# Designing an antibody against a DUF4258 protein

The target was a bacterial DUF4258 domain-containing protein.

Target sequence: MVKRKSLRPAKEPNLMQKIRVALASGDYLDTVHASERQAERNITAPEYEYVLKHGWHEASKDRLDESYDAWNYAIRGRTLEQRELRVIVSFDPAGLLIITVIDLEVA

Starting antibody Fv: VH: QVQLVQSGAEMKKPGASVKVSCKASGYTFTNYQIHWVRQAPGQGLEWMGWINPRNGGTNYAQKFQDWVTMTRDTSINTAYMELRLRSDDTAVYYCARLIYEDFRRLLDDWGQGTLVTVSS VL: DIQMTQSPSFLSASVGDRVTITCRASQGISNYLAWYQQKPGKAPKLLIYAAKSLHRGVPSRFGGSGSGTEFTLTISSLQPEDFATYYCQQSYSSPYTFGPGTKVEIK

Co-folded model of the target and the binder:
């Protein structure tokens, strides 16, 4: 029996440029979950924004979120303070969403 | 416990400017956009634009592009909407917080509104 | 810009009536549609998001349906506190336009 497959959305072309434009314009939004995690982990907006601007697309960690049928993209890098972060972002029709931020050096 | 408290009513003449404040409490101010929506007497709701308090970035409806300025002061958790007034700008002006929850953008908390009356 | 229309613009109803309000978008907006209730002298109050999801604290007599370009708000048994003006709003793309409103008055 073949499982019925929903249409997969295409991944964002020019992902890193689209992210940088959104950050510069302010056309981005933390989810409520992301805001809570950032506060709990003492990760500031300048820290994750630095990683979004200067890090790299860790494409192997991208995941399709079936709950809202959209790609979550992993952006990885180090802050100026040498914290290694993975920032998970997505897009809805209105723009960039910060889904969560992971401190990769926390035990 | 989320609260948006706006400044009081204003009476102005055409050509003057008004600056309406919206003070936020009960949440982290810089994490969420503030949207401004107005309502002329007896009329519907009209979306004006948003400000992202984190970096001051804005997006205005084209109708207001040359007339409105949205700013904020993160030290006192306050957003501002300044409008160069014309005779047809009498309205109640609302601020509202935009959140992303349950996979959608929502205006979940609103200020009480500020009546701006423009008369010659 | 996405134009939003509502019908009817006005309706008169009695307590206990079933009320249906329609909202239409000028282009497809998927389920990026919210419904608000506004009473005279008060700010709008969010009732429904994602076309059909009840916001917390909203009575179950309110229901939403639709997707794409056509949406409905239903009040299954009108109560005295439901006499108000109802607005739809699209959140698909900026500017995030509202419908013109539907005023529900006591018969």
């Amino acid at each position: 029996m073949v499982k019925r497959k929903s249409l997969r959305p295409a991944k964002e072309p020019n992902l890193m440029q689209k992210i940088r434009v959104a950050l510069a314009s302010g056309d981005y939004l933390d989810t409520v979950h992301a805001s809570e995690r950032q506060a709990e982990r003492n990760i500031t907006a300048p820290e994750y924004e630095y990683v979004l601007k200067h890090g790299w697309h860790e494409a192997s960690k991208d995941r399709l979120d079936e709950s809202y049928d959209a790609w979550n993209y992993a952006i990885r890098g180090r802050t100026l303070e040498q914290r290694e972060l993975r920032v998970i972002v997505s897009f809805d029709p209105a723009g960039l969403l910060i889904i969560t931020v992971i401190d990769l050096e926390v035990a | 416990q989320v609260q948006l408290v706006q400044s009081g009513a204003e009476m102005k003449k055409p050509g003057a400017s008004v600056k309406v404040s919206c003070k936020a409490s009960g949440y982290t101010f810089t994490n969420y956009q503030i949207h401004w929506v107005r309502q002329a007497p007896g009329q519907g709701l009209e979306w004006m634009g948003w400000i992202n308090p984190r970096n001051g970035g804005t997006n205005y409806a084209q109708k207001f592009q040359d007339w409105v300025t949205m700013t904020r002061d993160t030290s006192i958790n306050t957003a501002y909407m300044e409008l160069r007034l014309r005779s047809d700008d009498t309205a109640v002006y609302y601020c509202a917080r935009l959140i992303y929850e349950d996979f959608r953008r929502l205006l979940d908390d609103w200020g009480q509104g500020t009546l701006v009356t423009v008369s010659s | 810009d996405i134009q939003m229309t509502q019908s009817p613009s006005f309706l008169s109803a009695s307590v206990g009536d079933r009320v249906t309000i329609t909202c239409r978008a000028s282009q497809g907006i998927s389920n990026y549609l919210a419904w608000y209730q506004q009473k005279p002298g008060k700010a709008p109050k969010l009732l429904i998001y994602a076309a059909k999801s009840l916001h917390r604290g909203v009575p179950s007599r309110f229901g939403g349906s639709g997707s794409g370009t056509e949406f409905t708000l239903t009040i299954s048994s009108l109560q005295p506190e439901d006499f108000a003006t109802y607005y739809c709003q699209q959140s698909y793309s900026s500017p995030y336009t509202f419908g013109p409103g539907t005023k529900v008055e006591i018969k």

All structures and binding effects described here came from computation, with nothing measured in the lab.

## The light chain beside P93

Round 1 made one change, L:Y32M, and was predicted to strengthen binding. (H: and L: mark the antibody's heavy and light chains, each numbered sequentially; unprefixed residues are the target's.) The tyrosine in CDR-L1 had rested on P93, while methionine reached both P93 and D92. Its flexible side chain may have followed this loop more closely. The change was carried forward.

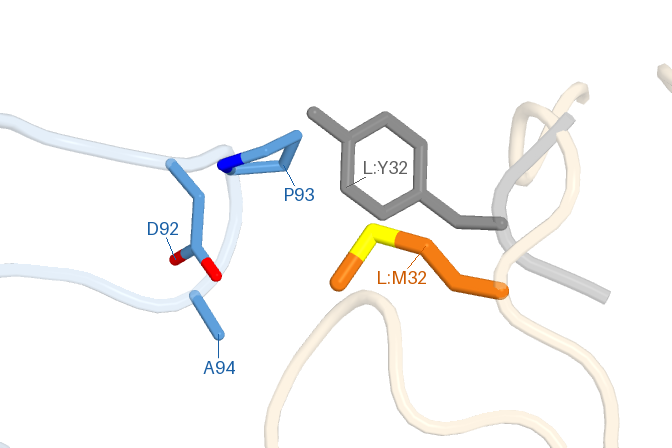
L:Y32M beside D92, P93 and A94, with the old side chain gray, the new one orange and the target's residues blue. Dashes in these pictures mark polar contacts in a single prediction; a bond that most other predictions lack is treated as absent in the text.

## The heavy-chain loops around L29 and D30

Round 2 combined H:Y32F, H:N52D and H:R54S, which were predicted to weaken binding sharply against the best design so far. H:Y32 had only grazed H33, but the two CDR-H2 residues had been well connected. H:N52 had hydrogen-bonded to the G26 backbone, and H:R54 had made a salt bridge with D30, a hydrogen bond to Y48 and contact with A45. The variant could not be placed reliably on the target. Removing a positive charge and adding a negative one near D30 was a plausible cause.

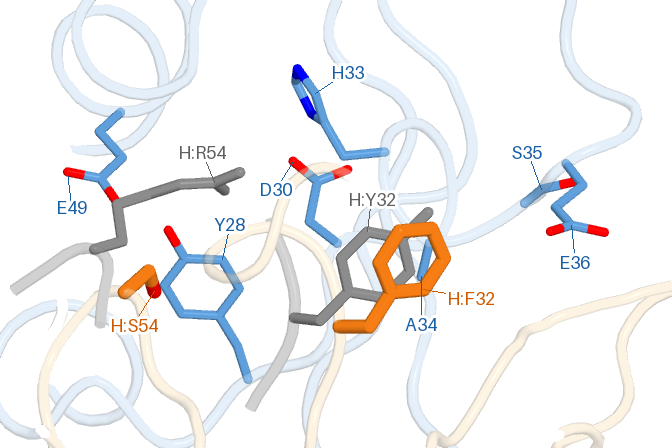
H:Y32F and H:R54S among target residues including D30, H33 and S35.

In round 3, H:E101R, H:F103R and L:M32W also brought a large predicted weakening. In CDR-H3, H:R103 kept the phenylalanine's contact with Y68 and added a salt bridge to D65 and hydrogen bonds to N72 and S90. H:R101 merely brushed V32, where the glutamate had lacked a steady partner, and L:W32 covered the same residues as methionine. These contacts did not explain the setback.

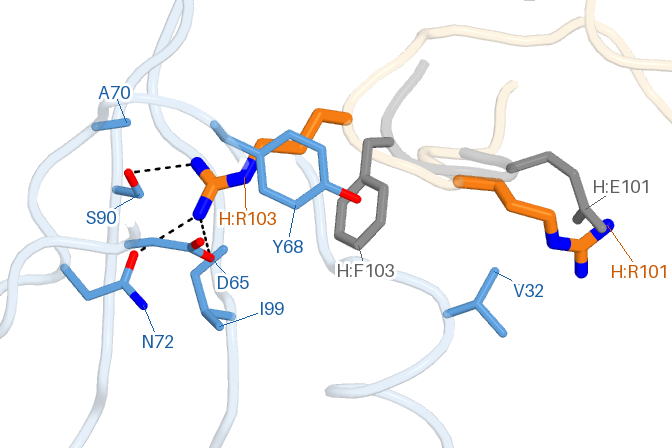
H:F103R and H:E101R with V32, D65, Y68, N72 and S90.

Round 4 tried H:R97K, H:Y100S and H:R105K, and predicted binding became much weaker. The ring of H:Y100 had lain across L29, T31 and L97. Serine retained only L29 of these, though its backbone hydrogen-bonded to V32. H:K105 preserved the salt bridge to D92 but lost A94, and neither residue at H:97 engaged the target. The smaller side chains probably left this largely nonpolar patch less well covered.

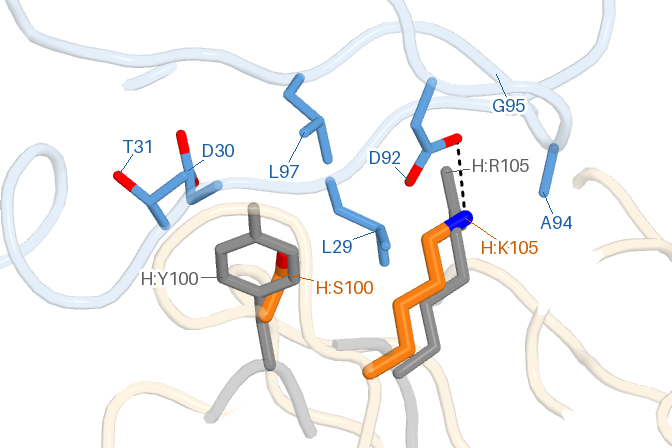
H:R105K and H:Y100S near L29, T31, D92, A94 and L97.

H:N52H, H:Y100W and H:E101R, in round 5, were predicted to weaken binding. Tryptophan kept the tyrosine's three packing partners and added I99. H:H52 still touched G26, but its hydrogen bond went to the backbone of Y28 instead, and H:101 remained without a steady partner. Covering more surface was not enough, perhaps because the larger rings fitted less comfortably.

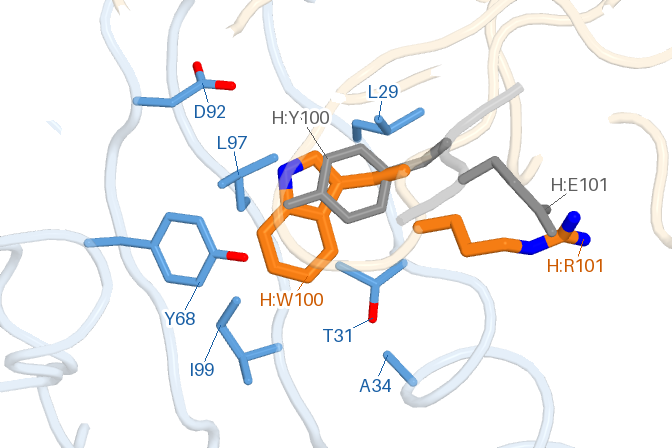
H:Y100W and H:E101R with L29, T31, L97 and I99.

Round 6 introduced H:G57E, H:Y100H and H:D102R, with a steep drop in predicted binding strength. H:G57 had only skimmed S25 and H:D102 had had no steady contact, so H:Y100 was the only substantial contact residue replaced. No dependable binding arrangement emerged. A smaller, more polar histidine may have suited L29 and L97 poorly, though the other changes could have contributed.

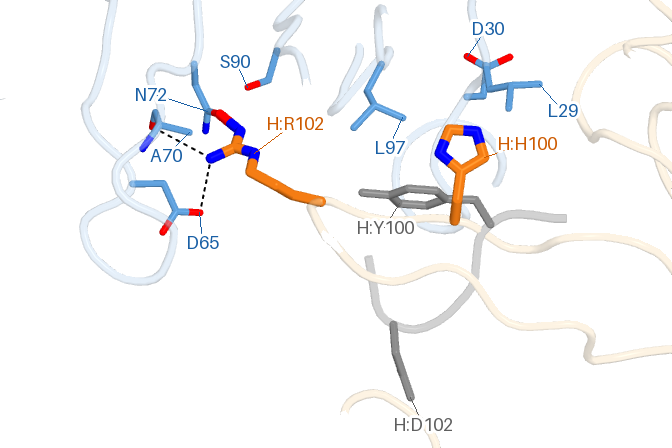
H:Y100H and H:D102R near L29, D30, D65 and L97.

## The L23–D27 edge and the D65 loop

Round 7 brought together H:N55H, H:F103R and L:S94R, which were predicted to strengthen binding. H:H55 kept the asparagine's hydrogen bonds to the L23 and A24 backbones and also lay against A24, S25 and G26. A flat, polar ring suited this run of small residues. H:R103 held on to Y68 while pairing with D65, and in CDR-L3, L:R94 formed a salt bridge with D27 where serine had made no steady contact.

H:W50 lost its contact with G26, while H:N31 and H:Y32 gained hydrogen bonds to S35 and H:I99 settled against V32. All three changes were kept, though their shares of the gain could not be separated.

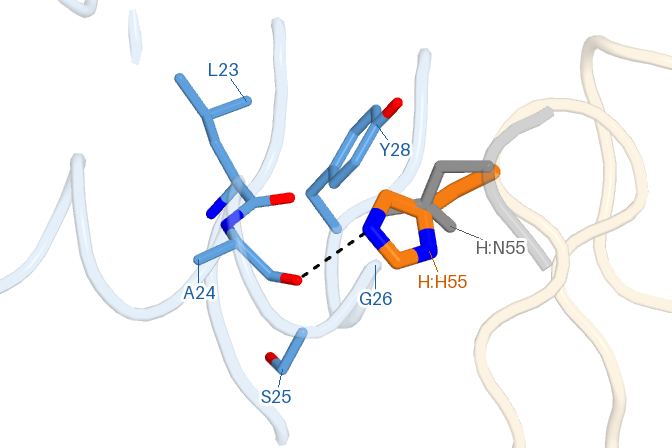
H:N55H alongside L23, A24, S25, G26 and Y28.

## The L29–V32 stretch and its flanks

In round 8, H:N52H, H:I99L and H:Y100W were predicted to weaken binding relative to the new best design so far. H:H52 touched G26 and Y28 without the asparagine's hydrogen bond, and H:L99 lost the isoleucine's hold on V32. H:W100 exchanged L97 for the target's I99 and gave up the backbone hydrogen bond to V32. Losing both links suggested that CDR-H3 needed a particular shape here as well as nonpolar bulk.

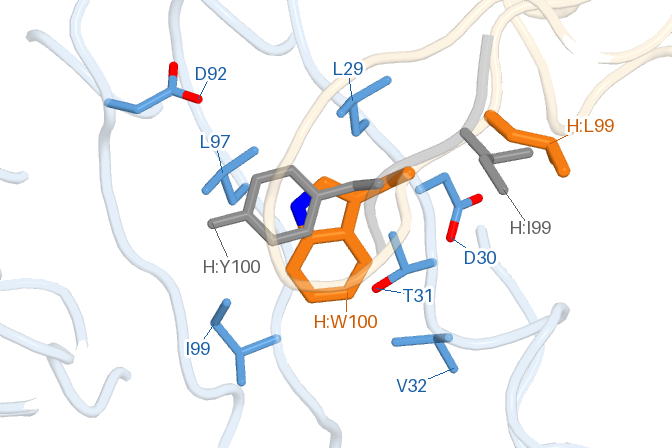
H:Y100W and H:I99L with L29, T31, V32, L97 and I99.

A large weakening was predicted for round 9's H:Q33G, L:M32R and L:R94T. L:R32 traded packing on P93 for a salt bridge to D92, while H:R105 lost packing against D92 and L29, possibly because the two arginines competed. L:T94 could not replace the salt bridge to D27, and H:W50 also left that residue. H:33 touched the target only lightly before and after.

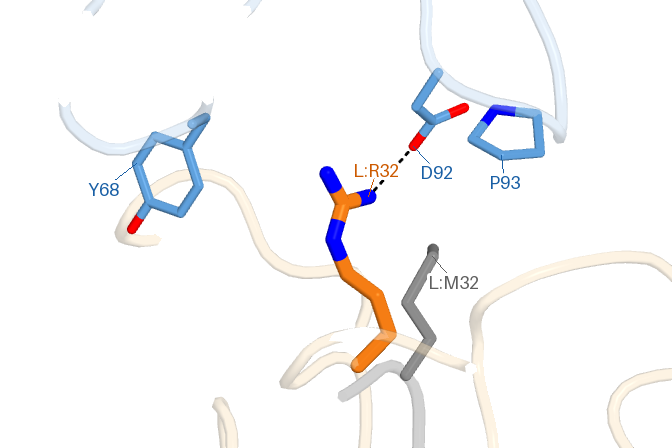
L:M32R near Y68, D92 and P93.

Round 10 tested H:R54I, H:L98I and L:S91H, and modelled binding weakened greatly. H:I54 still packed against A45, but its hydrocarbon side chain could neither pair with D30 nor hydrogen-bond to Y48. H:98 stayed at the fringe of L29, and L:H91 gained only a glancing contact with A94. The missing polar links of H:R54 seemed the likeliest cause, although bonds to S35 and A24 also disappeared.

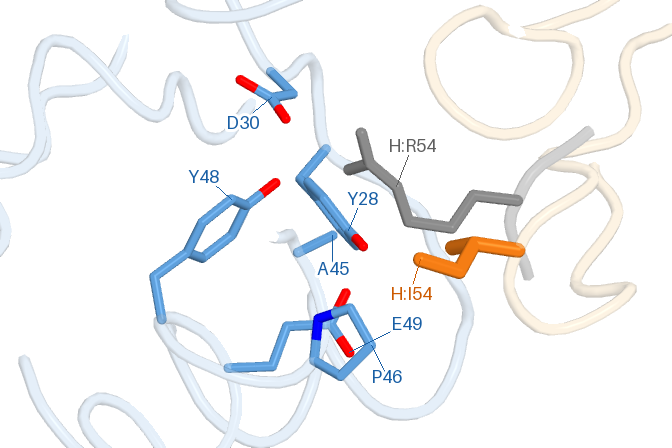
H:R54I with D30, A45, Y48 and E49.

With H:Y32R, H:G57D and H:Y100Q, round 11 was predicted to weaken binding. H:R32 kept the hydrogen bond to S35 but lost V32, and H:D57 made closer contact with S25 and G26. Glutamine at H:100 reached all three of the tyrosine's packing partners, but hydrogen-bonded to the L29 backbone in place of V32. The H:R54 salt bridge to D30 vanished too, so the cost may have spread beyond the changed positions.

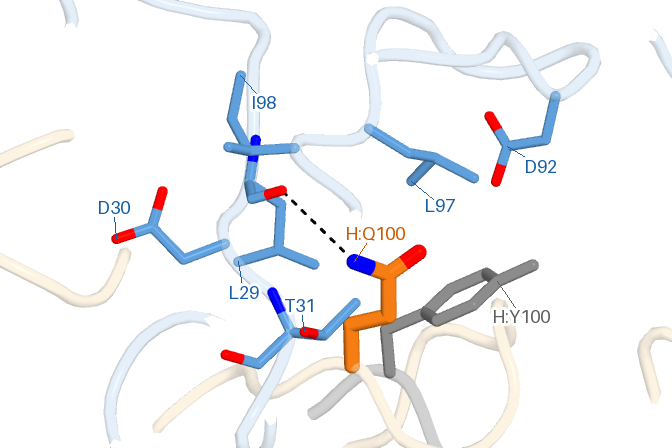
H:Y100Q near L29, D30, T31 and L97.

## CDR-H2 and CDR-H1 along L23–S35

Round 12's changes, H:N52T, H:H55M and H:I99L, gave weaker predicted binding. Threonine lost the hydrogen bond to G26. Methionine, lacking a side-chain hydrogen-bond donor, gave up the bonds to L23 and A24 and touched only G26. H:L99 moved from V32 to S35 and E36 as the antibody shifted on the target. Those backbone bonds had probably helped hold CDR-H2 in place.

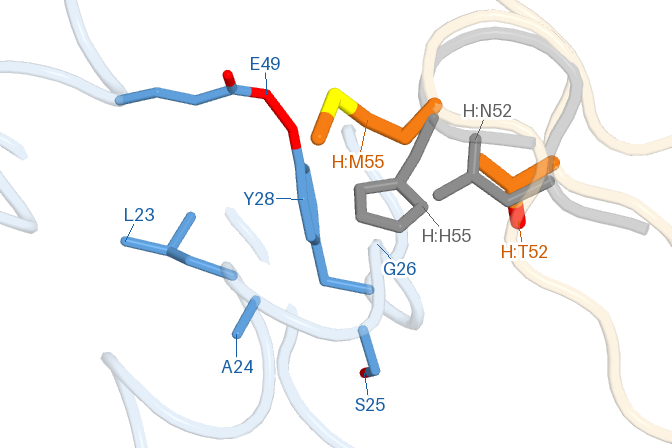
H:H55M and H:N52T beside L23, A24, S25, G26 and Y28.

Round 13 combined H:Y32S, H:D102R and L:M32Y, and was predicted to strengthen binding. Serine in CDR-H1 gave up the tyrosine's contacts with V32 and S35 and only brushed L29, while H:E101 came to rest on V32. H:102 grazed Y68 both before and after, and L:Y32, restored to its starting identity, sat on P93 as methionine had.

The contacts offered no clear explanation, especially as H:N31 lost S35 and L:Y96 loosened from A94. Arginine in place of aspartate may have suited the acidic surroundings, but that change was not tested alone. All three were carried forward.

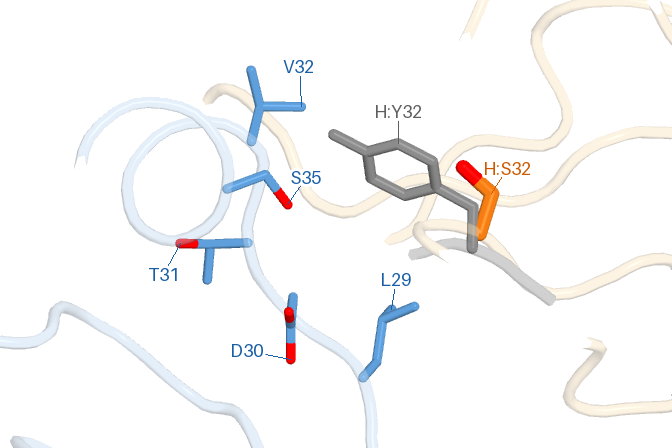
H:Y32S with L29, D30, T31, V32 and S35.

## Around D30, D65 and P93

In round 14, H:N52D, H:R54K and L:Y96N were predicted to weaken binding substantially. Lysine kept the positive charge and the contact with A45, yet lost both D30 and Y48, suggesting that arginine's reach and branched tip mattered. H:D52 lost the bond to G26, and H:H55 let go of L23, A24 and S25. L:N96 gave up only a faint contact with A94.

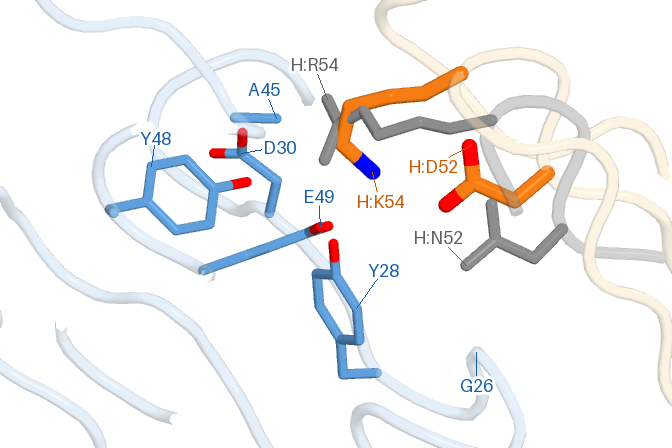
H:R54K and H:N52D with G26, D30, A45 and Y48.

Round 15 made H:Y100F, H:R103H and L:Y92F, and predicted binding weakened. Both phenylalanines preserved the packing of the tyrosines they replaced, but H:F100 lost its backbone bond to V32, and H:I99 and H:E101 also left that residue. H:H103 stayed on Y68 without the salt bridge to D65, as expected of a shorter, usually neutral side chain. Either loss could have contributed.

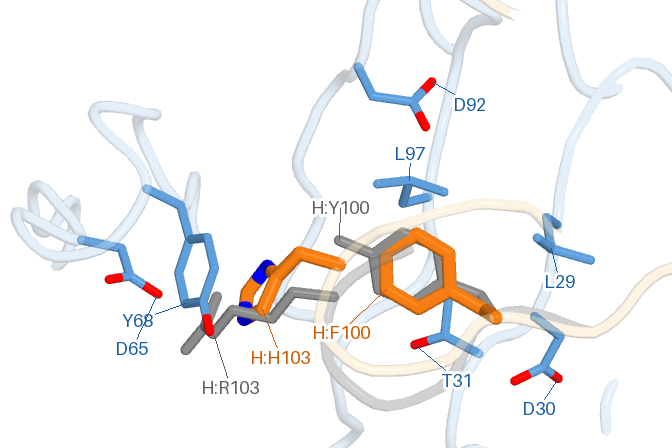
H:Y100F and H:R103H near L29, T31, D65, Y68 and L97.

H:N52Y, H:R103N and L:Y92I, in round 16, were predicted to weaken binding by a wide margin. H:N103 kept Y68 but lost D65, which paired with H:R102 instead, and L:I92 remained on P93. The bulky H:Y52 lost the bond to G26, the antibody shifted, and H:H55 came away from L23, A24 and S25. A displaced CDR-H2 probably outweighed the replacement salt bridge.

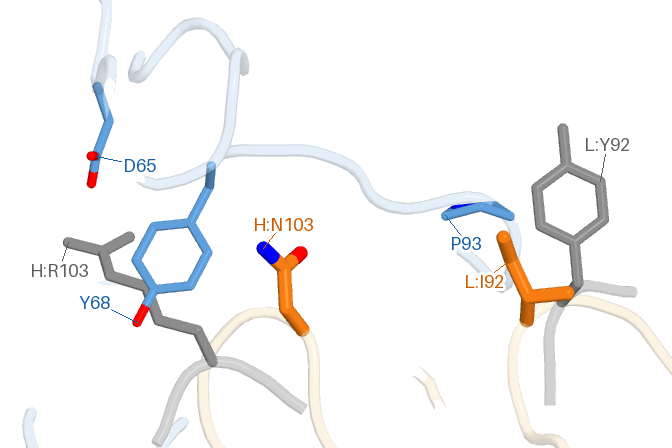
H:R103N and L:Y92I with D65, Y68 and P93.

## What this target wants

The best design overall came from round 13. It differed from the start by H:Y32S, H:N55H, H:D102R, H:F103R and L:S94R, and was predicted to bind much more strongly, with a confidently modelled interface.

Final antibody Fv: VH: QVQLVQSGAEMKKPGASVKVSCKASGYTFTNSQIHWVRQAPGQGLEWMGWINPRHGGTNYAQKFQDWVTMTRDTSINTAYMELRLRSDDTAVYYCARLIYERRRRLLDDWGQGTLVTVSS VL: DIQMTQSPSFLSASVGDRVTITCRASQGISNYLAWYQQKPGKAPKLLIYAAKSLHRGVPSRFGGSGSGTEFTLTISSLQPEDFATYYCQQSYSRPYTFGPGTKVEIK

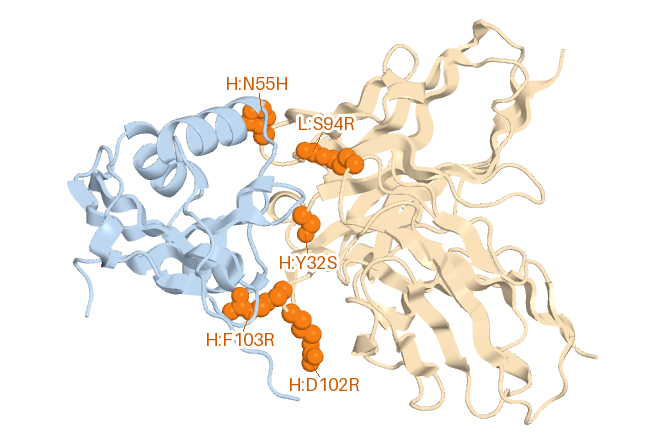
The whole final complex, with the target pale blue, the antibody pale orange and side chains that differ from the start as orange spheres.

Since most changes came in groups, the lessons were inferences. The predictions favored arginines facing four target aspartates: H:R54 at D30, H:R103 at D65, H:R105 at D92 and L:R94 at D27. Along L23–G26, they favored backbone hydrogen bonds from a compact asparagine at H:52 and a histidine at H:55, with H:W50 against nearby D27.

In the center, they favored tyrosine at H:100 across L29, T31 and L97, with its backbone and the neighboring H:I99 holding V32. P93 accepted nonpolar packing from tyrosine or methionine at L:32, alongside L:Y92.

The predictions argued against replacing H:N52, H:R54 or H:Y100, even with close relatives, since every round that did so fared worse. They also argued against trading an established contact for extra bulk or for a charge that competed for an already paired aspartate.